# Editing a minibinder against a tRNA methyltransferase

The target is tRNA (cytidine(34)-2'-O)-methyltransferase from Pseudomonadota, or possibly one domain of it: MLKVVLFQPDIANNVGAIIRSCVAFDCELHIVEPCGFVFDLNKIKKTALDYLASAVIIRHKSFDIFFNEEIVKKNQRLVLATTKGDISYRKFSFNVNDFIMFGRESCGVSEDVFNKANHKIFIPTSSKVRSLNIANACSIIVAHAVSSFNP

The starting design is a 92-residue minibinder: HDDRIELFQEFLELAKEEFAEDDEDGEEDEEDLAMIEAVLVQIYIQLKLNGMADDEEDLEAALDEALEGVEDDRQRRRFRRRLRRIIHRRYH

Backbone model:
Amino acid sequence: MLKVVLFQPDIANNVGAIIRSCVAFDCELHIVEPCGFVFDLNKIKKTALDYLASAVIIRHKSFDIFFNEEIVKKNQRLVLATTKGDISYRKFSFNVNDFIMFGRESCGVSEDVFNKANHKIFIPTSSKVRSLNIANACSIIVAHAVSSFNP
Amino acid sequence: HDDRIELFQEFLELAKEEFAEDDEDGEEDEEDLAMIEAVLVQIYIQLKLNGMADDEEDLEAALDEALEGVEDDRQRRRFRRRLRRIIHRRYH
Repeated sequence: MLKVVLFQPDIANNVGAIIRSCVAFDCELHIVEPCGFVFDLNKIKKTALDYLASAVIIRHKSFDIFFNEEIVKKNQRLVLATTKGDISYRKFSFNVNDFIMFGRESCGVSEDVFNKANHKIFIPTSSKVRSLNIANACSIIVAHAVSSFNP
Repeated sequence: HDDRIELFQEFLELAKEEFAEDDEDGEEDEEDLAMIEAVLVQIYIQLKLNGMADDEEDLEAALDEALEGVEDDRQRRRFRRRLRRIIHRRYH
């Protein structure tokens, strides 16, 4: 089962949209705190409709706790989606149990977090296009990865 | 197994072919492909989460809604034209 990881998300509406994607593709959602907003299930529910009952959402108090408990101890891969990635998501070979992480909307991840990711992937865009919203980036990458498991 | 994943894969492959045919210069625009994939994914999410049928009418309605997320009018019109062609071919 793929896992989506949100590193310290800043925008509640993006989290709501990502919950929809996770439910649609049968993924767990991991949230690495702190968030840039008050994490309120009722506020998120306004954008996620009634899909919240099907969602598997796991909150972690810090990146270090998440990384040690889910990646190191369980011998899993952490794949960071970032404009600084060195391989396109289309060329990357996903594993069925990968953790796919998205950074903060405002400033991505710290250098330490970047360096701890096992792989760094990007979505190809022209220099004249705005960076994709993290909810859109998530849906693109997850759909591609899930499609690759069921050729 | 979700049959809607197979529909998404089918449409993605047809969209890749459609864009290759219209790019007479032999160049493929990776940005356009990423944006087309985003639109197709939104159609898939709407079909699955809203319990929509995968018939032509529901696919066209889902396409129109997904295209609201494409802010560039020229790009939106190009995507609508090409994706409606693919949907029509699938059902005719």

The site on the target includes a helical stretch containing R20, S21, A24 and F25, a helical face bearing N136, S139, I140 and A143, and loop residues such as Y51, Y89 and R90. The binder meets it mainly through its second helix, with some contacts from its first. Every structure and outcome described here is computed rather than measured. Each candidate carries a single edit to the binder and is compared with the reference, the best design up to that point.

1. Does V41→N damage the interface between binder and target? Yes, predicted binding suffers greatly. In the reference, V41 of the second helix nestles among the target's F25, S139 and A143, whereas the asparagine candidate cannot be placed reliably on the target. A polar amide probably pays to shed its water in this largely nonpolar spot and finds too few hydrogen-bond partners in return. V41 stays.

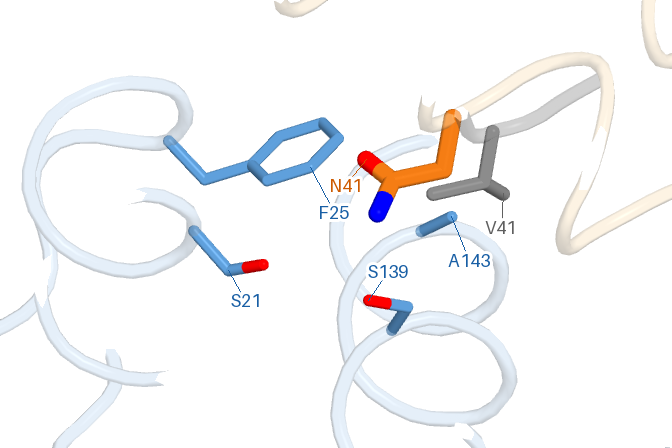
V41→N beside target residues S21, F25, S139 and A143, with the old side chain in gray, the new one in orange and the target's residues in blue. Only one of the repeated predictions is pictured each time, with dashes for its possible hydrogen bonds; some don't hold up in repeat predictions, and the text doesn't count them.

2. If E37→A is introduced, does binding go down? Yes, it is predicted to drop sharply. E37, a turn earlier in the same helix, hydrogen-bonds to the target's Y89 and lies against it. Alanine's methyl group cannot make that bond, and no dependable model of the complex emerges. This suggests that the carboxylate helps anchor the helix, and E37 is retained.

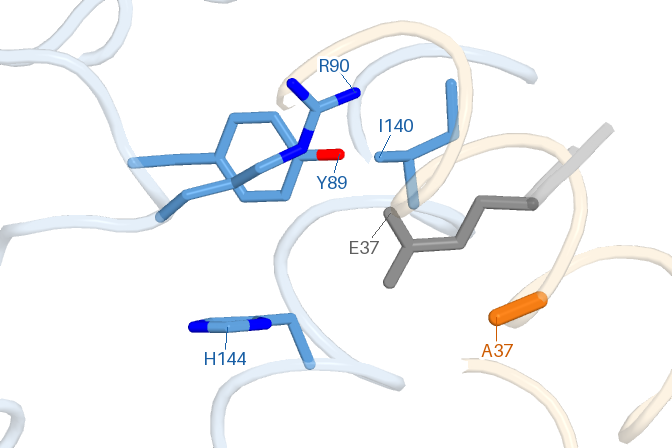
E37→A, with the candidate laid onto the reference's pose, near target residues Y89, R90, I140 and H144.

3. Could Y44→L give the binder a tighter hold on the target? No, the predicted hold is far looser. Y44, also in the second helix, rests against the target's A24 and F25 and hydrogen-bonds to the backbone of A24. Leucine is smaller and has no hydroxyl, and the candidate's position on the target becomes uncertain. This reference seems to depend on the tyrosine's bond, its broad ring or both, so the edit is dropped.

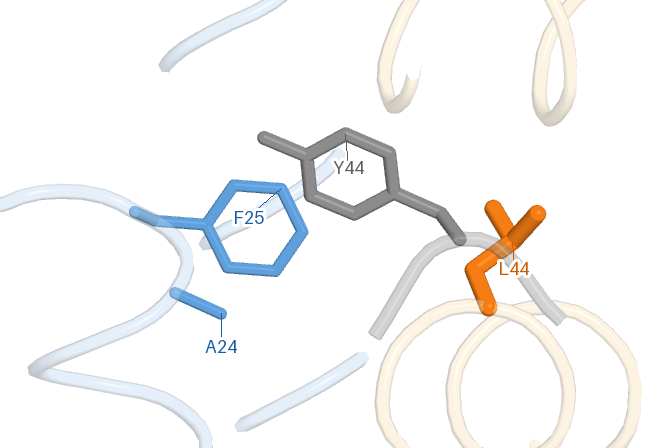
Y44→L next to the target's A24 and F25.

4. Does Y44→E harm the interface? Yes, binding likely suffers, according to the prediction. The tyrosine's contacts with the target's A24 and F25 give way to a complex with no trustworthy arrangement. Glutamate is polar, but it cannot normally donate a hydrogen bond as a hydroxyl does, and its charge is probably a poor match for these nonpolar neighbors. The reference is unchanged.

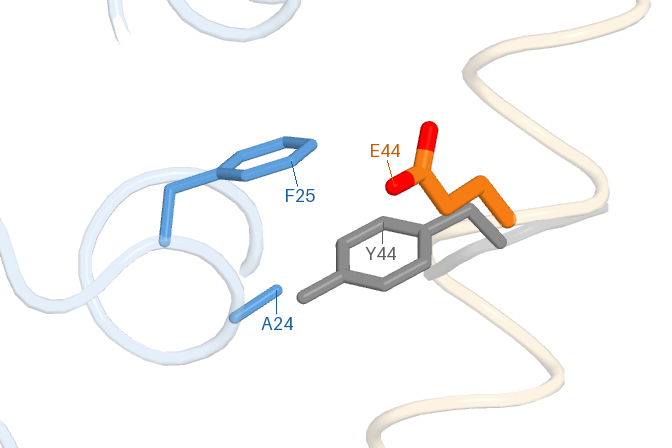
Y44→E with target residues A24 and F25.

5. With K48→R in place, does binding fall? Yes, it falls in the prediction. K48, toward the end of the second helix, touches the target's A24, hydrogen-bonds to its backbone and forms a salt bridge with the target's D26. Arginine preserves the charge, yet the model finds no convincing placement for the binder. Its broad, flat tip may fit less well than lysine's compact amine, though no new contacts are available to confirm this. K48 stays.

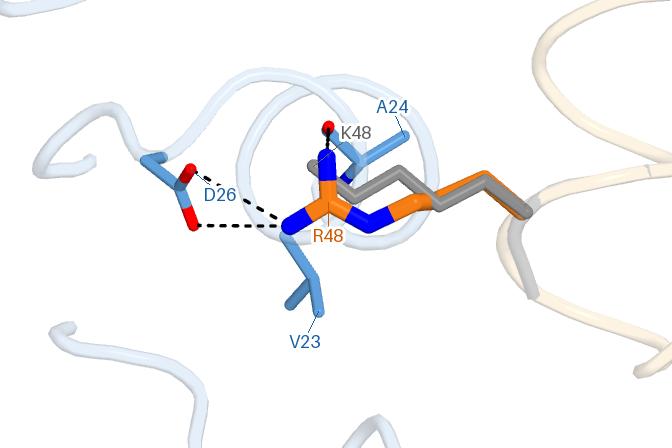
K48→R near the target's V23, A24 and D26.

6. Could E37→D tighten the binder's grip? No, the computed grip stays similar. Aspartate keeps the hydrogen bond to the target's Y89, gives up the snug side-chain contact with it and gains a salt bridge to the target's R90. Elsewhere, the binder's E30 loses a backbone hydrogen bond with R90, and the binder's K16 comes close to that arginine's like charge. Taken with the alanine result, this suggests that the acidic group matters more than its exact reach. The reference keeps E37.

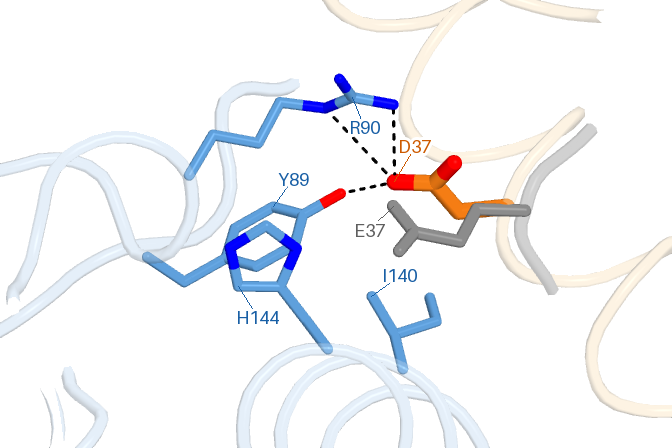
E37→D among target residues Y89, R90, I140 and H144.

7. Is L49→F damaging to the interface? Yes, predicted binding is much poorer. L49, at the end of the second helix, fits against the target's R20, A24 and Y51, and its backbone hydrogen-bonds to Y51. With phenylalanine, the complex can no longer be modelled with confidence. Both side chains are hydrophobic, so the likely trouble is a rigid ring that is too large or awkwardly shaped for the space. L49 is kept.

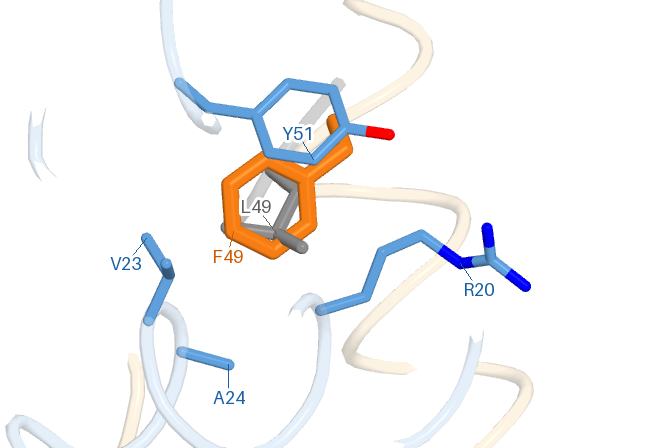
L49→F beside the target's R20, V23, A24 and Y51.

8. Does binding decline if A34→V is made? No, it is predicted to rise. A34, in the early part of the second helix, only grazes the target's Y89, R90, I123, P124 and I140, while valine makes firm contact with I123. The binder's E37 also gains a salt bridge to R90, and its E30 loses a backbone hydrogen bond with that residue. The added methyl groups plausibly fill a gap that alanine leaves open. This candidate becomes the reference.

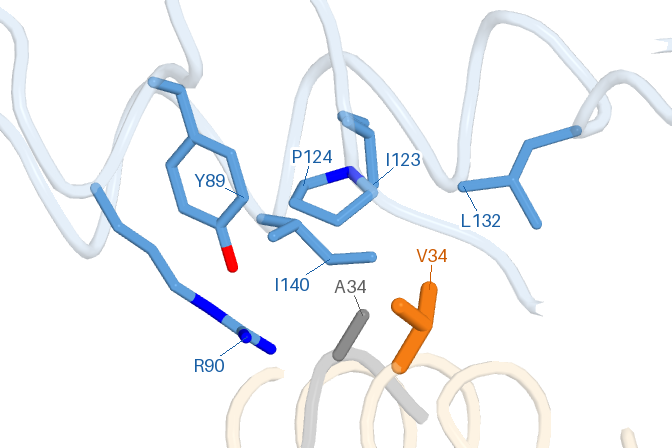
A34→V surrounded by target residues Y89, R90, I123, P124, L132 and I140.

9. Might A38→L give a firmer hold? Yes, the modelled hold is tighter. A38, one helical turn beyond V34, touches the target's I140, and leucine keeps that contact while reaching N136 as well. A longer nonpolar side chain probably buries more of this target helix, and leucine is also comfortable within a helix of its own. The new reference carries both A34→V and A38→L.

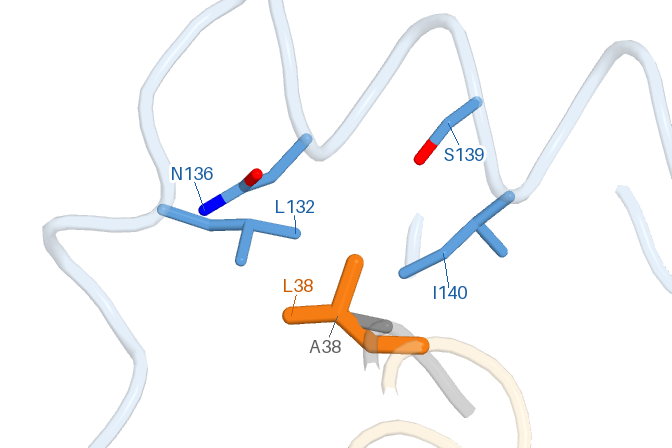
A38→L with the target's L132, N136, S139 and I140.

10. Does L49→A hurt the interface? Yes, binding is expected to suffer badly. In the current reference, L49 is cradled by the target's R20, V23, A24 and Y51, but alanine reaches only Y51. In the first helix, the binder's Q9 also loses its hydrogen bond to the backbone of the target's N150. Alanine seems to leave the hollow underfilled, so a nonpolar side chain alone is apparently not enough. The edit is discarded.

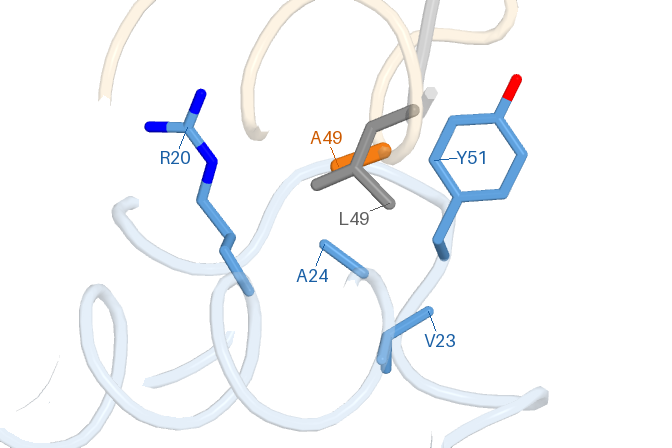
L49→A near target residues R20, V23, A24 and Y51.

11. If L49→K goes in, does binding weaken? Yes, the prediction shows a steep drop. Lysine touches the target's Y51 but loses leucine's contacts with R20, V23 and A24, and the bond from the binder's Q9 to the target's N150 again disappears. Its unbranched chain probably fills the space poorly, and its positive charge may be unwelcome near R20. Together, the substitutions at this position point to a need for leucine's size and shape as well as its hydrophobicity. L49 remains.

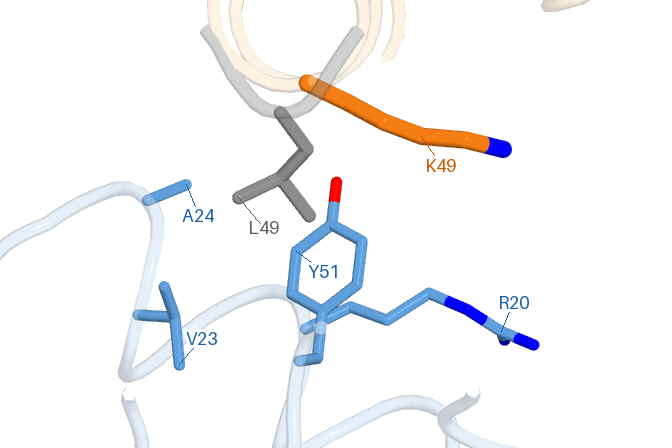
L49→K alongside the target's R20, V23, A24 and Y51.

12. Could E30→D make the binder cling more tightly? No, the predicted hold is about the same. At the start of the second helix, E30 now forms a salt bridge with the target's R90 and leans on P124, and aspartate does both too. The binder's E37 settles against the target's Y89, with no clear benefit. The flexible arginine can presumably meet an acid of either length, and the reference stands.

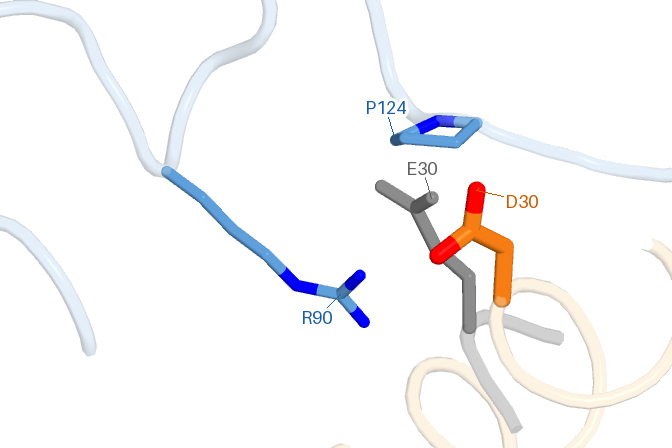
E30→D next to target residues R90 and P124.

13. Is the interface damaged by L33→A? No, binding likely holds, judging by the model. L33, early in the second helix, only brushes the target's R90 in this reference, and the alanine candidate has a backbone hydrogen bond to that residue. The leucine side chain apparently contributes little at this edge of the site, in contrast to L49. With no clear gain, the edit is not carried forward.

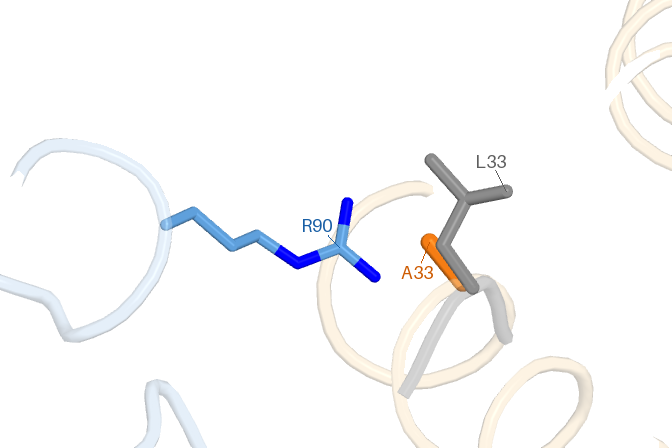
L33→A beside the target's R90.

14. Does binding go down with Q42→E? No, it is predicted to hold steady. Q42, in the middle of the second helix, makes only glancing contact with the target's N136 and S139. Glutamate forms a salt bridge with the target's R20, and the binder's I45 also comes to rest against R20. The contacts do not explain the lack of improvement, although the cost of stripping water from two charges may offset their attraction. The reference keeps Q42.

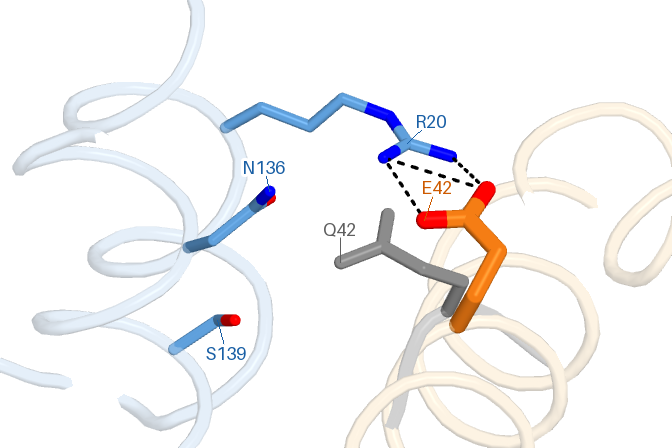
Q42→E among target residues R20, N136 and S139.

15. Could Y44→L, now made alongside V34 and L38, give the binder a tighter hold? Yes, the predicted hold is tighter. Leucine stays against the target's F25 but gives up the tyrosine's contact and hydrogen bond with A24. Other contacts shift: the binder's I5 gains the target's S147 and N150, and V41 gains I140, while F8 leaves A143, E30 leaves P124 and V34 leaves I123. The same edit fares far worse in the starting design, which differs from this reference only by lacking A34→V and A38→L. Those edits may secure the helix enough for it to settle differently without the tyrosine, though neither can be credited alone. This candidate becomes the reference.

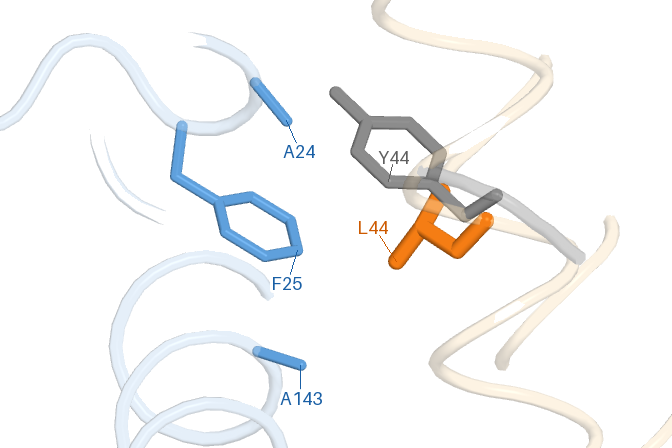
Y44→L with the target's A24, F25 and A143.

16. Does E31→Q impair the interface? No, predicted binding is essentially unchanged. E31, near the start of the second helix, lies just within reach of the target's K128, while glutamine rests against V129. The binder's E27 also gains a hydrogen bond to the target's S127. These peripheral contacts seem to count for little, and the negative charge at position 31 appears dispensable. The edit is not adopted.

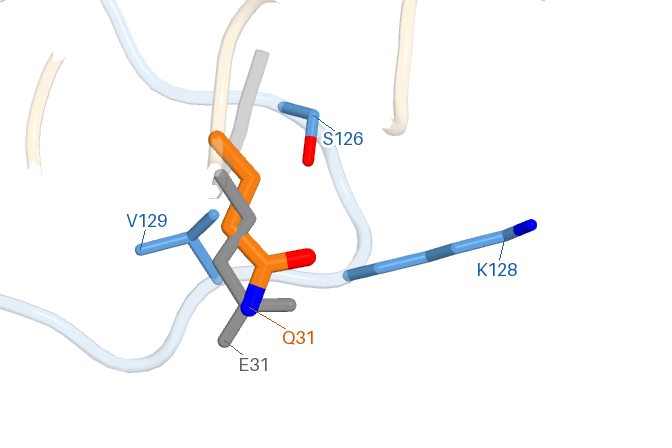
E31→Q near target residues S126, K128 and V129.

The best design overall is candidate 15, which combines A34→V, A38→L and Y44→L. Its interface is modelled with confidence, and it is predicted to bind far better than the starting design.

Its sequence is: HDDRIELFQEFLELAKEEFAEDDEDGEEDEEDLVMIELVLVQILIQLKLNGMADDEEDLEAALDEALEGVEDDRQRRRFRRRLRRIIHRRYH

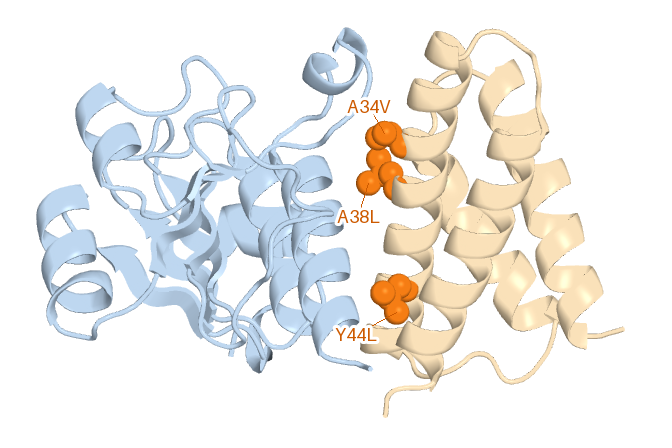
The whole final complex, with the target in pale blue, the binder in pale orange and the side chains that differ from the start as orange spheres.

For this target, the predictions favor a helix with a well-fitted nonpolar face. The binder's L38 and V41 cover the target helix around N136, S139, I140 and A143, while L44, I45 and L49 cover the patch formed by R20, S21, V23, A24, F25 and Y51. Position 41 appears to need a nonpolar side chain, and position 49 prefers leucine to every alternative tried. Modest added bulk is favored at 34 and 38, although V34's contact with the target's I123 does not persist in the final model. Leucine is favored at 44 only with those two edits present.

Among the polar positions, the predictions favor an acid at 37, facing the target's Y89 and R90, and lysine over arginine at 48, beside A24. The binder's D2, I5 and Q9 add contacts around the target's S147 and N150, though no edit tests them directly. Positions 30, 31, 33 and 42 tolerate the edits tried, and an extra salt bridge or hydrogen bond there brings no clear predicted gain. The changes to avoid are a polar amide at 41, loss of the acid at 37, a negative charge at 44, and a small, aromatic or positively charged side chain at 49.